# Editing an antibody Fv against a winged helix-turn-helix protein

The target is a winged helix-turn-helix domain-containing protein from Burkholderiaceae.

Target sequence: MTQTQVLLKHLRKAGSITQREALLDHGVQSLTRRITELRDAGFNIHSSMRAHPVTGQRYCRYILGTPEKL

Starting Fv, numbered sequentially along each chain: VH: QVQLQQPGAEVVKPGASVRLSCKASGYDFYFHILNWVKQRPGQGLEWIGNIFLMNRQINHNEKFKSKATLTADTSSSTAYMQLSSLTSDDSAVYYCARLILRLGTIDYWGQGTTLTVSS VL: DVQMTQSPASLSVSVGETVTITCRASENLDKYLAWYQQKQGKSPQLLVYASSTFAAGVPSRFSGSGSGTQYSLKINSLQSEDFGSYYCQHHKGGRVTFGSGTKLEIK

All structures and binding effects here are model predictions, and experiments might show something different.

## Design 1: heavy-chain M54L and L101R

Together, M54L and L101R are predicted to benefit binding relative to the starting Fv. In CDR-H3, heavy-chain R101 keeps the leucine's backbone hydrogen bond with target D40 and its contact with A41. It also reaches target L70 and hydrogen-bonds to the backbone of K69, while heavy-chain N55 loses its bond to K69. In CDR-H2, L54 still rests against target F43 but leaves A41.

Arginine's length and polar tip may explain the gain, though neither edit is tested alone. This design becomes the parent sequence, the best so far and the base for further edits.

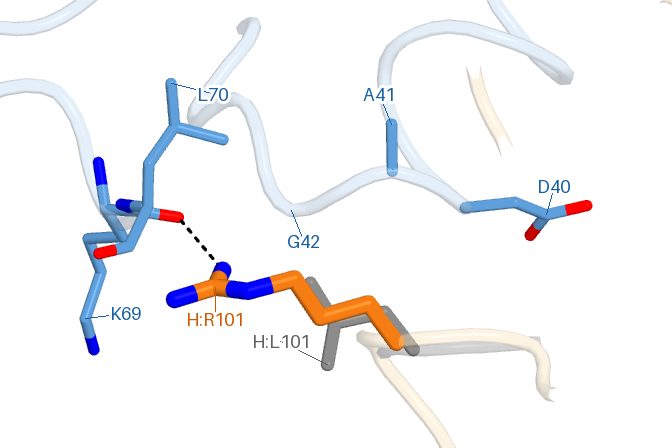
Heavy-chain L101R, with the old side chain gray, the new one orange, and target D40, A41, K69 and L70 blue. Only one of the repeated predictions is pictured each time, with dashes for its possible hydrogen bonds; some don't hold up in repeat predictions, and the text doesn't count them.

## Design 2: heavy-chain F31I and L54S

If F31I and L54S go ahead, the parent sequence is expected to remain by far the better binder. Heavy-chain F31, in CDR-H1, nestles among target T4, Q5, L8, L38, A41 and F43, and heavy-chain L54 also covers F43. The edited Fv has no reliable placement on the target. Removing the ring and shrinking a leucine to a polar serine probably leaves this largely hydrophobic pocket poorly filled. Both edits are dropped.

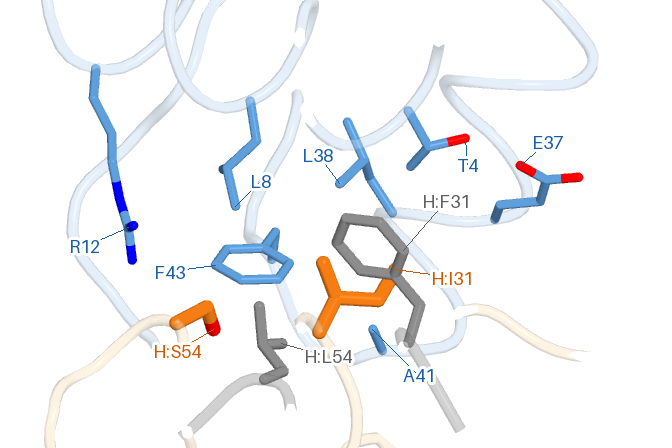
Heavy-chain F31I and L54S, with target T4, L8, L38, A41 and F43.

## Design 3: heavy-chain H32Y and I100Y

For H32Y with I100Y, predicted binding is much lower. In the parent sequence, H32 of CDR-H1 only grazes target D40, while I100 of CDR-H3 lies against it. Two bulky rings might crowd this aspartate, but no dependable complex emerges, and the pair cannot tell us which edit does the harm. The parent sequence stands.

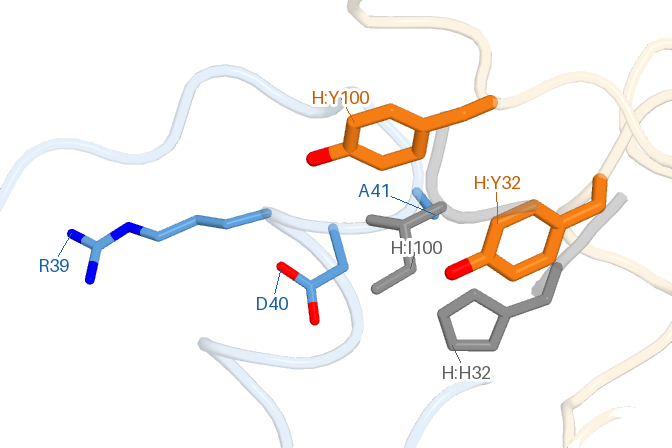
Heavy-chain H32Y and I100Y, with target R39, D40 and A41.

## Design 4: heavy-chain F31N and R102K

The edits are F31N and R102K, and the computed verdict is a large loss. Asparagine puts a small polar amide where the pocket held a ring. Lysine removes the guanidinium group of R102, a CDR-H3 residue that touches target R39 and holds D40 through a salt bridge and a backbone hydrogen bond. Either change could matter, and the new contacts are uncertain. Neither is kept.

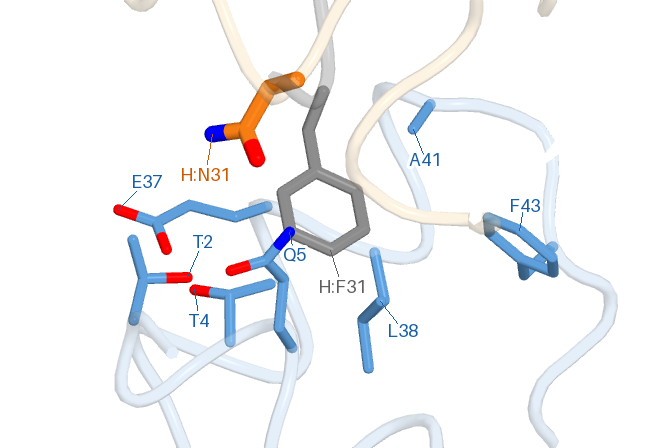
Heavy-chain F31N, with target T4, Q5, L38, A41 and F43.

## Design 5: heavy-chain F31G and F52L

As a result of F31G and F52L, predicted affinity decreases sharply, and the Fv finds no convincing position. Glycine leaves nothing to fill the pocket. Heavy-chain F52, in CDR-H2, only brushes target A41, so F31G is the likelier cause, though it is not isolated. Both edits are set aside.

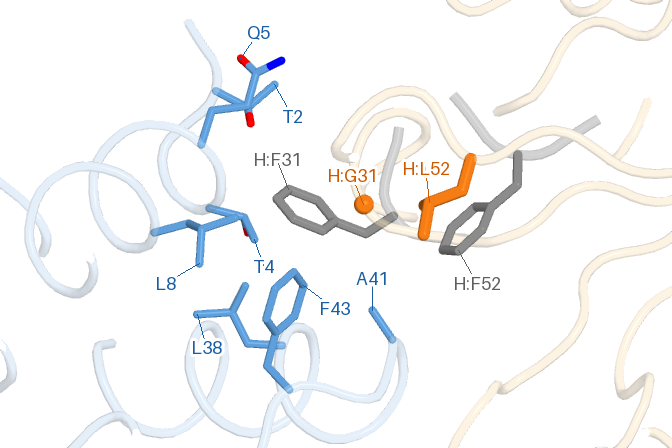
Heavy-chain F31G and F52L, with target Q5, L8, L38, A41 and F43.

## Design 6: heavy-chain F31Y and R101Q

On F31Y with R101Q, the prediction is much worse binding. Tyrosine keeps the ring but adds a hydroxyl that may be costly to bury near target L8, L38 and F43. Glutamine is shorter than arginine and may not reach target K69 and L70. There is no trustworthy structure to check either idea, and the parent sequence is unchanged.

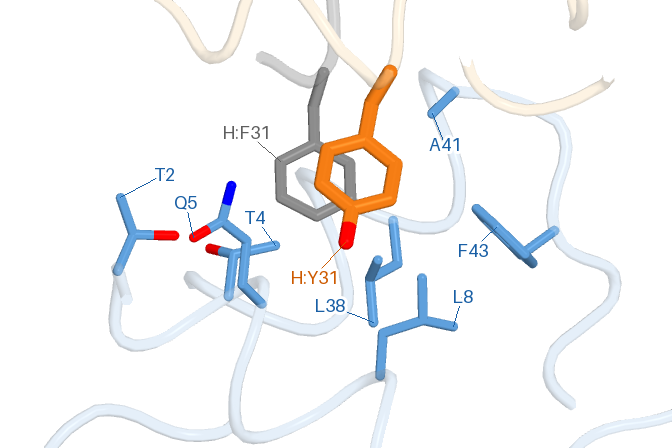
Heavy-chain F31Y, with target T4, Q5, L8, L38 and F43.

## Design 7: heavy-chain R102L

R102L is predicted to be highly detrimental to binding relative to the parent sequence. This edit alone leaves the Fv without a well-defined binding mode. Leucine has no charge to pair with target D40, which suggests that the arginine's salt bridge is an anchor. Heavy-chain R102 stays.

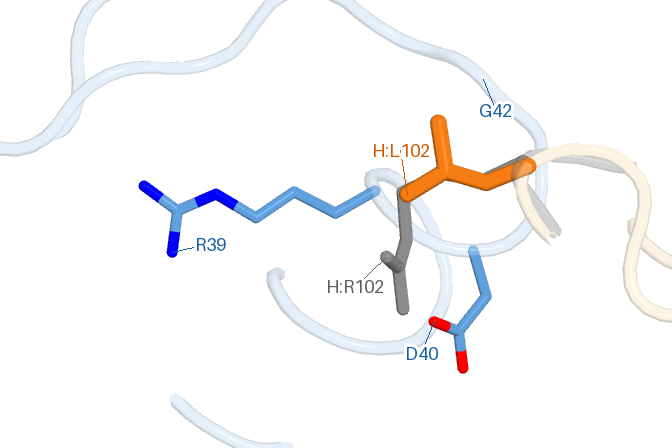
Heavy-chain R102L, with target R39, D40 and G42.

## Design 8: heavy-chain I100H and R101L

If I100H and R101L are made, the parent sequence is predicted to bind far better than the result. Histidine replaces an aliphatic contact on target D40 with a polar ring, and R101L removes the side chain that reaches target K69 and L70. The starting Fv docks with leucine at 101, whereas this design cannot be placed reliably, so suspicion leans toward I100H. Neither edit carries forward.

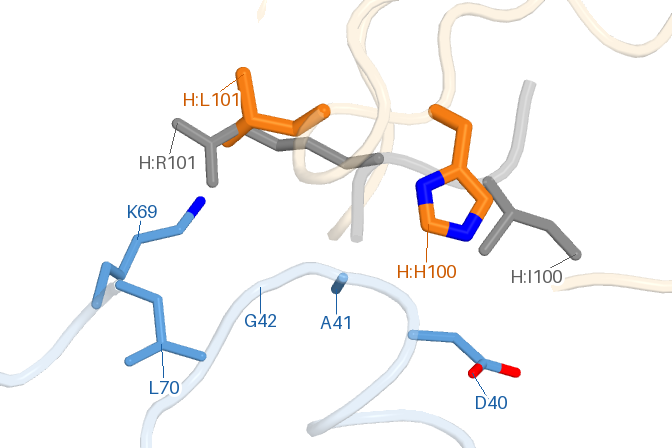
Heavy-chain R101L and I100H, with target D40, A41, K69 and L70.

## Design 9: heavy-chain F31I

For F31I alone, modelled binding is lower. Isoleucine loses the phenylalanine's pocket contacts and meets target E37 instead. The Fv shifts: heavy-chain D28 lets go of target T2, and heavy-chain Y30 moves from target Q5 to T2 and T4. Hydrophobicity alone seems insufficient, since a short, branched side chain cannot fill space as a flat ring does. F31 is retained.

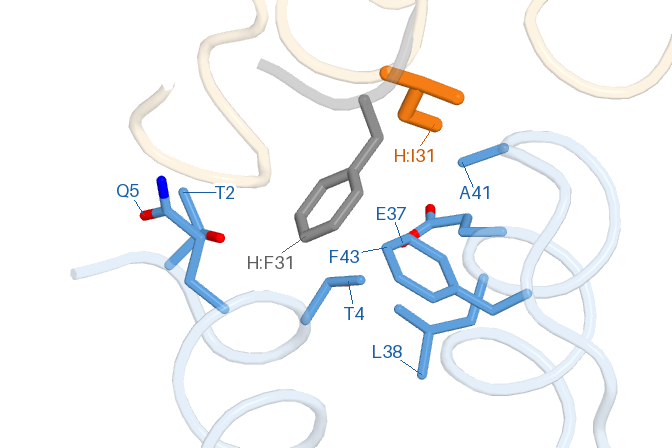
Heavy-chain F31I, with target T2, T4, Q5, E37 and F43.

## Design 10: heavy-chain Y30F and L34M

With Y30F and L34M, both in CDR-H1, the computed verdict is a gain. Heavy-chain residue 30 leans on target Q5 with or without its hydroxyl, and residue 34 makes no consistent target contact in either form. The contacts do not explain the improvement or show which edit supplies it. Both join the parent sequence.

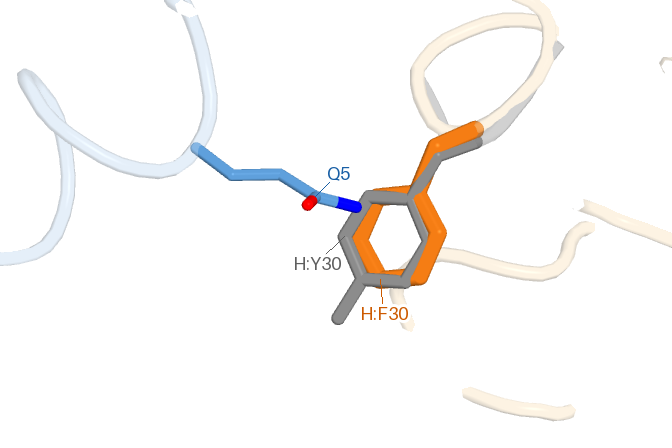
Heavy-chain Y30F, with target Q5.

## Design 11: heavy-chain F31P

As a result of F31P, expected affinity falls steeply, and no clear bound arrangement remains. Proline removes the aromatic ring from the pocket and restricts the backbone, so it may also distort CDR-H1. The edit is discarded.

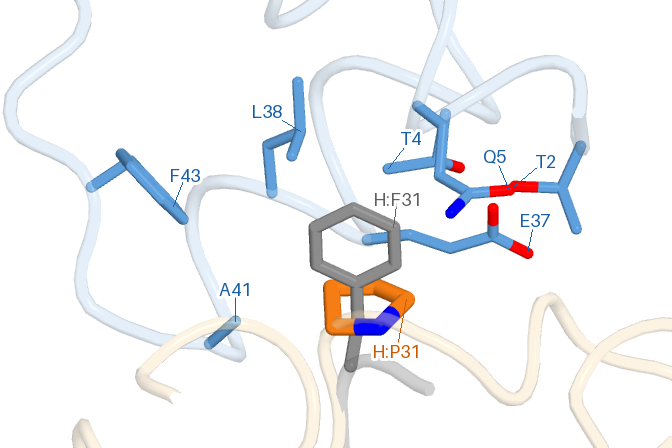
Heavy-chain F31P, with target T4, Q5, L38, A41 and F43.

## Design 12: heavy-chain F30Y and F52I

For F30Y with F52I, the call is worse predicted binding. The restored tyrosine still touches target Q5, while isoleucine gives up the light contact with target A41. Heavy-chain R101, which in the current parent sequence hydrogen-bonds to the A41 backbone, loses that bond and sits near the like charge of target K69. These indirect changes may contribute to the loss. Neither edit is adopted.

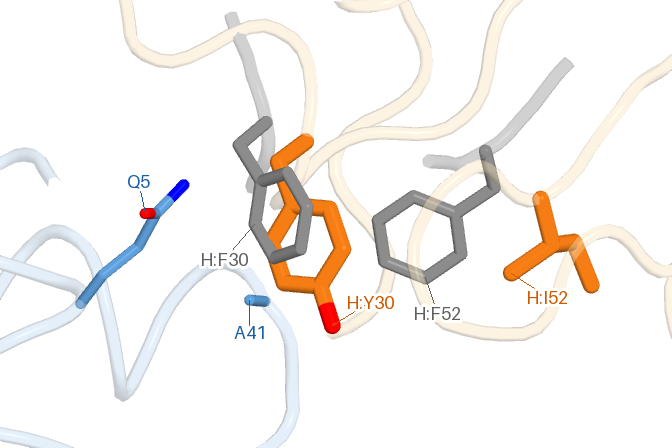
Heavy-chain F30Y and F52I, with target Q5 and A41.

## Design 13: heavy-chain I100T and R101Y

I100T and R101Y together are predicted to be strongly detrimental relative to the parent sequence. Threonine still contacts target D40. Tyrosine lies across target A41, G42 and L70, but lacks the arginine's hydrogen bonds to the D40 and A41 backbones. Heavy-chain R102 also loses contact with target R39. Broader packing apparently does not make up for these losses, and both edits are rejected.

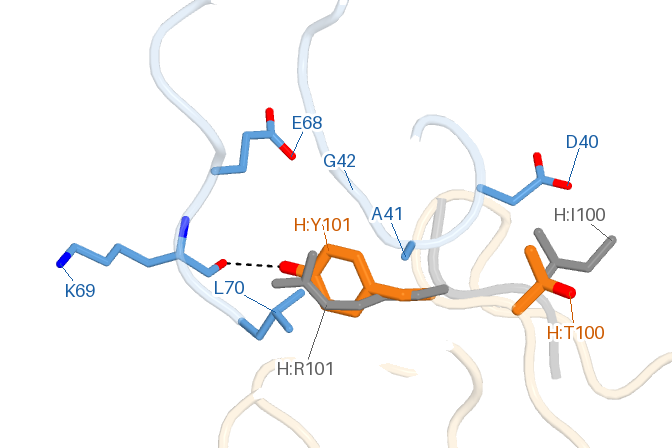
Heavy-chain R101Y and I100T, with target D40, A41, G42 and L70.

## Design 14: heavy-chain R102K

If R102K goes ahead alone, the parent sequence is expected to stay the better binder. Lysine preserves the packing against target R39 and D40 and the backbone hydrogen bond, but its salt bridge goes to target E68 instead of D40. The loss is milder than with leucine, suggesting that positive charge helps and that arginine's forked guanidinium suits the D40 carboxylate best. Arginine remains.

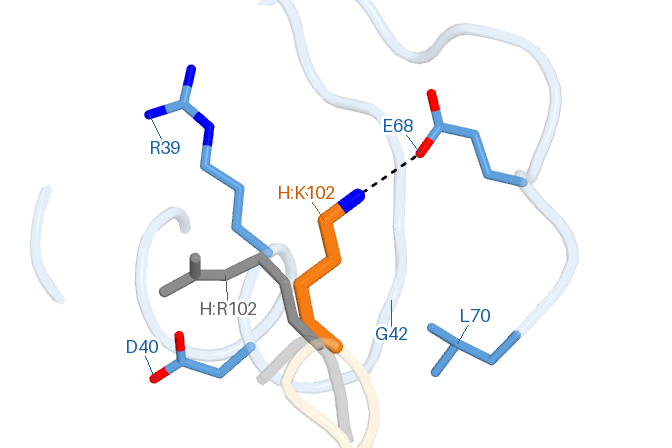
Heavy-chain R102K, with target R39, D40 and E68.

## Design 15: heavy-chain F31V and R101Y

For F31V with R101Y, computed binding is far lower, with no reliable complex to inspect. Valine is probably too small for the pocket, and tyrosine may again forfeit the hydrogen bonds to target D40 and A41. Their effects cannot be separated, and neither is kept.

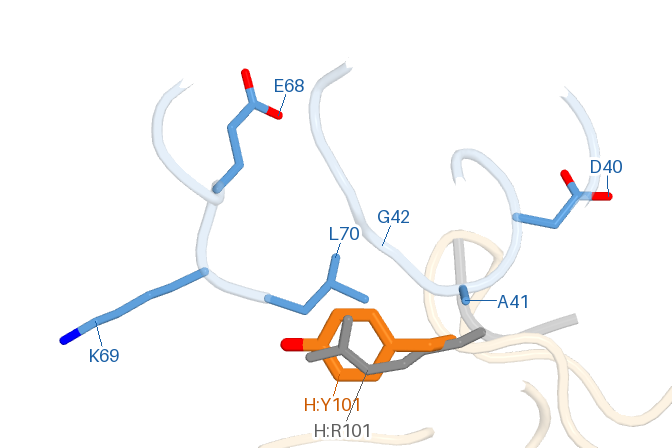
Heavy-chain R101Y, with target D40, A41, G42 and L70.

## Design 16: heavy-chain H32Y

Taken alone, H32Y receives a computed verdict of a large gain. Where histidine only skims target D40, tyrosine sits against E37 and D40 and hydrogen-bonds to D40. Heavy-chain D28 adds contact with target T4 and a backbone hydrogen bond to E37, while heavy-chain R102 gains a bond to the target R39 backbone.

The longer, hydroxyl-tipped ring seems to seat both loops more snugly on this acidic stretch of helix. H32Y enters the parent sequence. The loss in design 3 therefore probably reflects I100Y or the pairing, although the background also differs at heavy-chain positions 30 and 34.

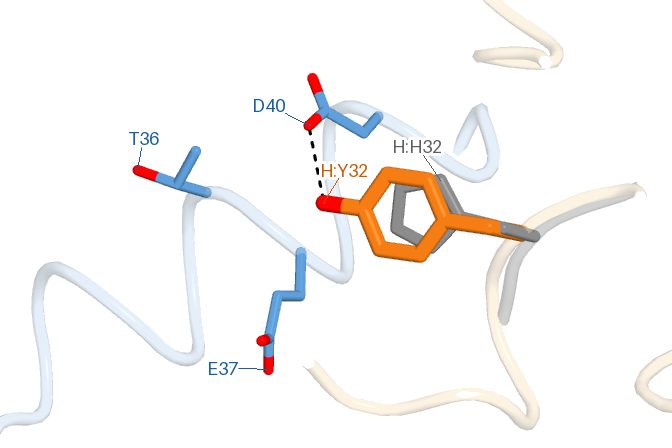
Heavy-chain H32Y, with target T36, E37 and D40.

## Design 17: heavy-chain F31I and L54A

As a result of F31I and L54A, predicted affinity decreases greatly. Isoleucine touches target T4, E37 and A41 but misses Q5, L8, L38 and F43. Alanine stays on target F43, and its backbone bonds to target R12. The Fv shifts, bringing heavy-chain F30 onto target L8 and heavy-chain F52 onto F43, while heavy-chain D28 loses its bond to target E37 and heavy-chain Y32 its packing there. The neighboring rings apparently cannot compensate, and both edits are dropped.

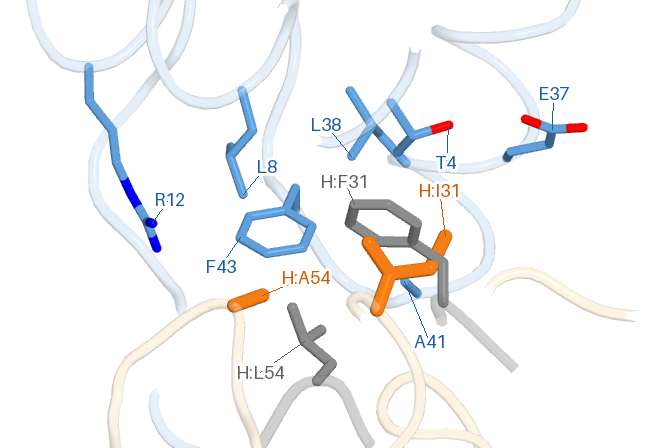
Heavy-chain F31I and L54A, with target T4, L8, R12, E37, A41 and F43.

## The best design and what the target wants

Design 16 is the best overall and is predicted to bind far better than the start, with a confidently modelled interface. It carries heavy-chain Y30F, H32Y, L34M, M54L and L101R, and no light-chain edits.

Final sequence: VH: QVQLQQPGAEVVKPGASVRLSCKASGYDFFFYIMNWVKQRPGQGLEWIGNIFLLNRQINHNEKFKSKATLTADTSSSTAYMQLSSLTSDDSAVYYCARLIRRLGTIDYWGQGTTLTVSS VL: DVQMTQSPASLSVSVGETVTITCRASENLDKYLAWYQQKQGKSPQLLVYASSTFAAGVPSRFSGSGSGTQYSLKINSLQSEDFGSYYCQHHKGGRVTFGSGTKLEIK

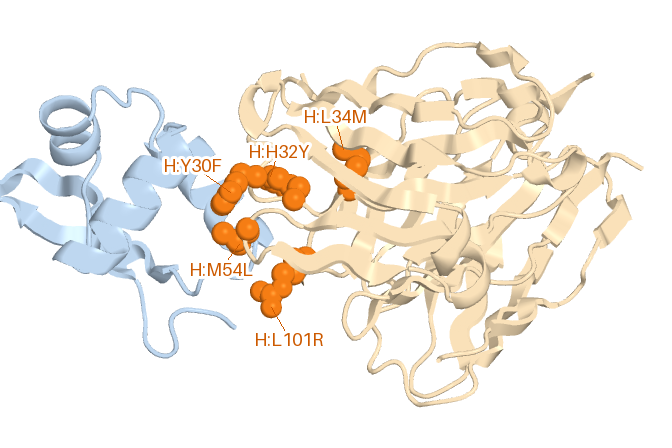
The whole final complex, with the target pale blue, the binder pale orange, and side chains that differ from the start as orange spheres.

The predictions favor a heavy-chain interface built on two sites. The target's hydrophobic pocket around L8, L38, A41 and F43 prefers phenylalanine at heavy-chain 31. Target D40 prefers a hydrogen-bonding tyrosine at heavy-chain 32 and a salt-bridging arginine at 102. Alongside these, heavy-chain I100 supplies aliphatic packing, R101 bonds to the target backbone, and F30 and L54 cover target Q5 and F43, although support for these residues comes only from paired edits.

The predictions argue against replacing heavy-chain F31, since every design that does so fares worse, and against shortening or neutralizing R102. More tentatively, they disfavor polar or aromatic residues at heavy-chain 100, removing the ring at 52, and trading the hydrogen bonds of R101 for extra bulk.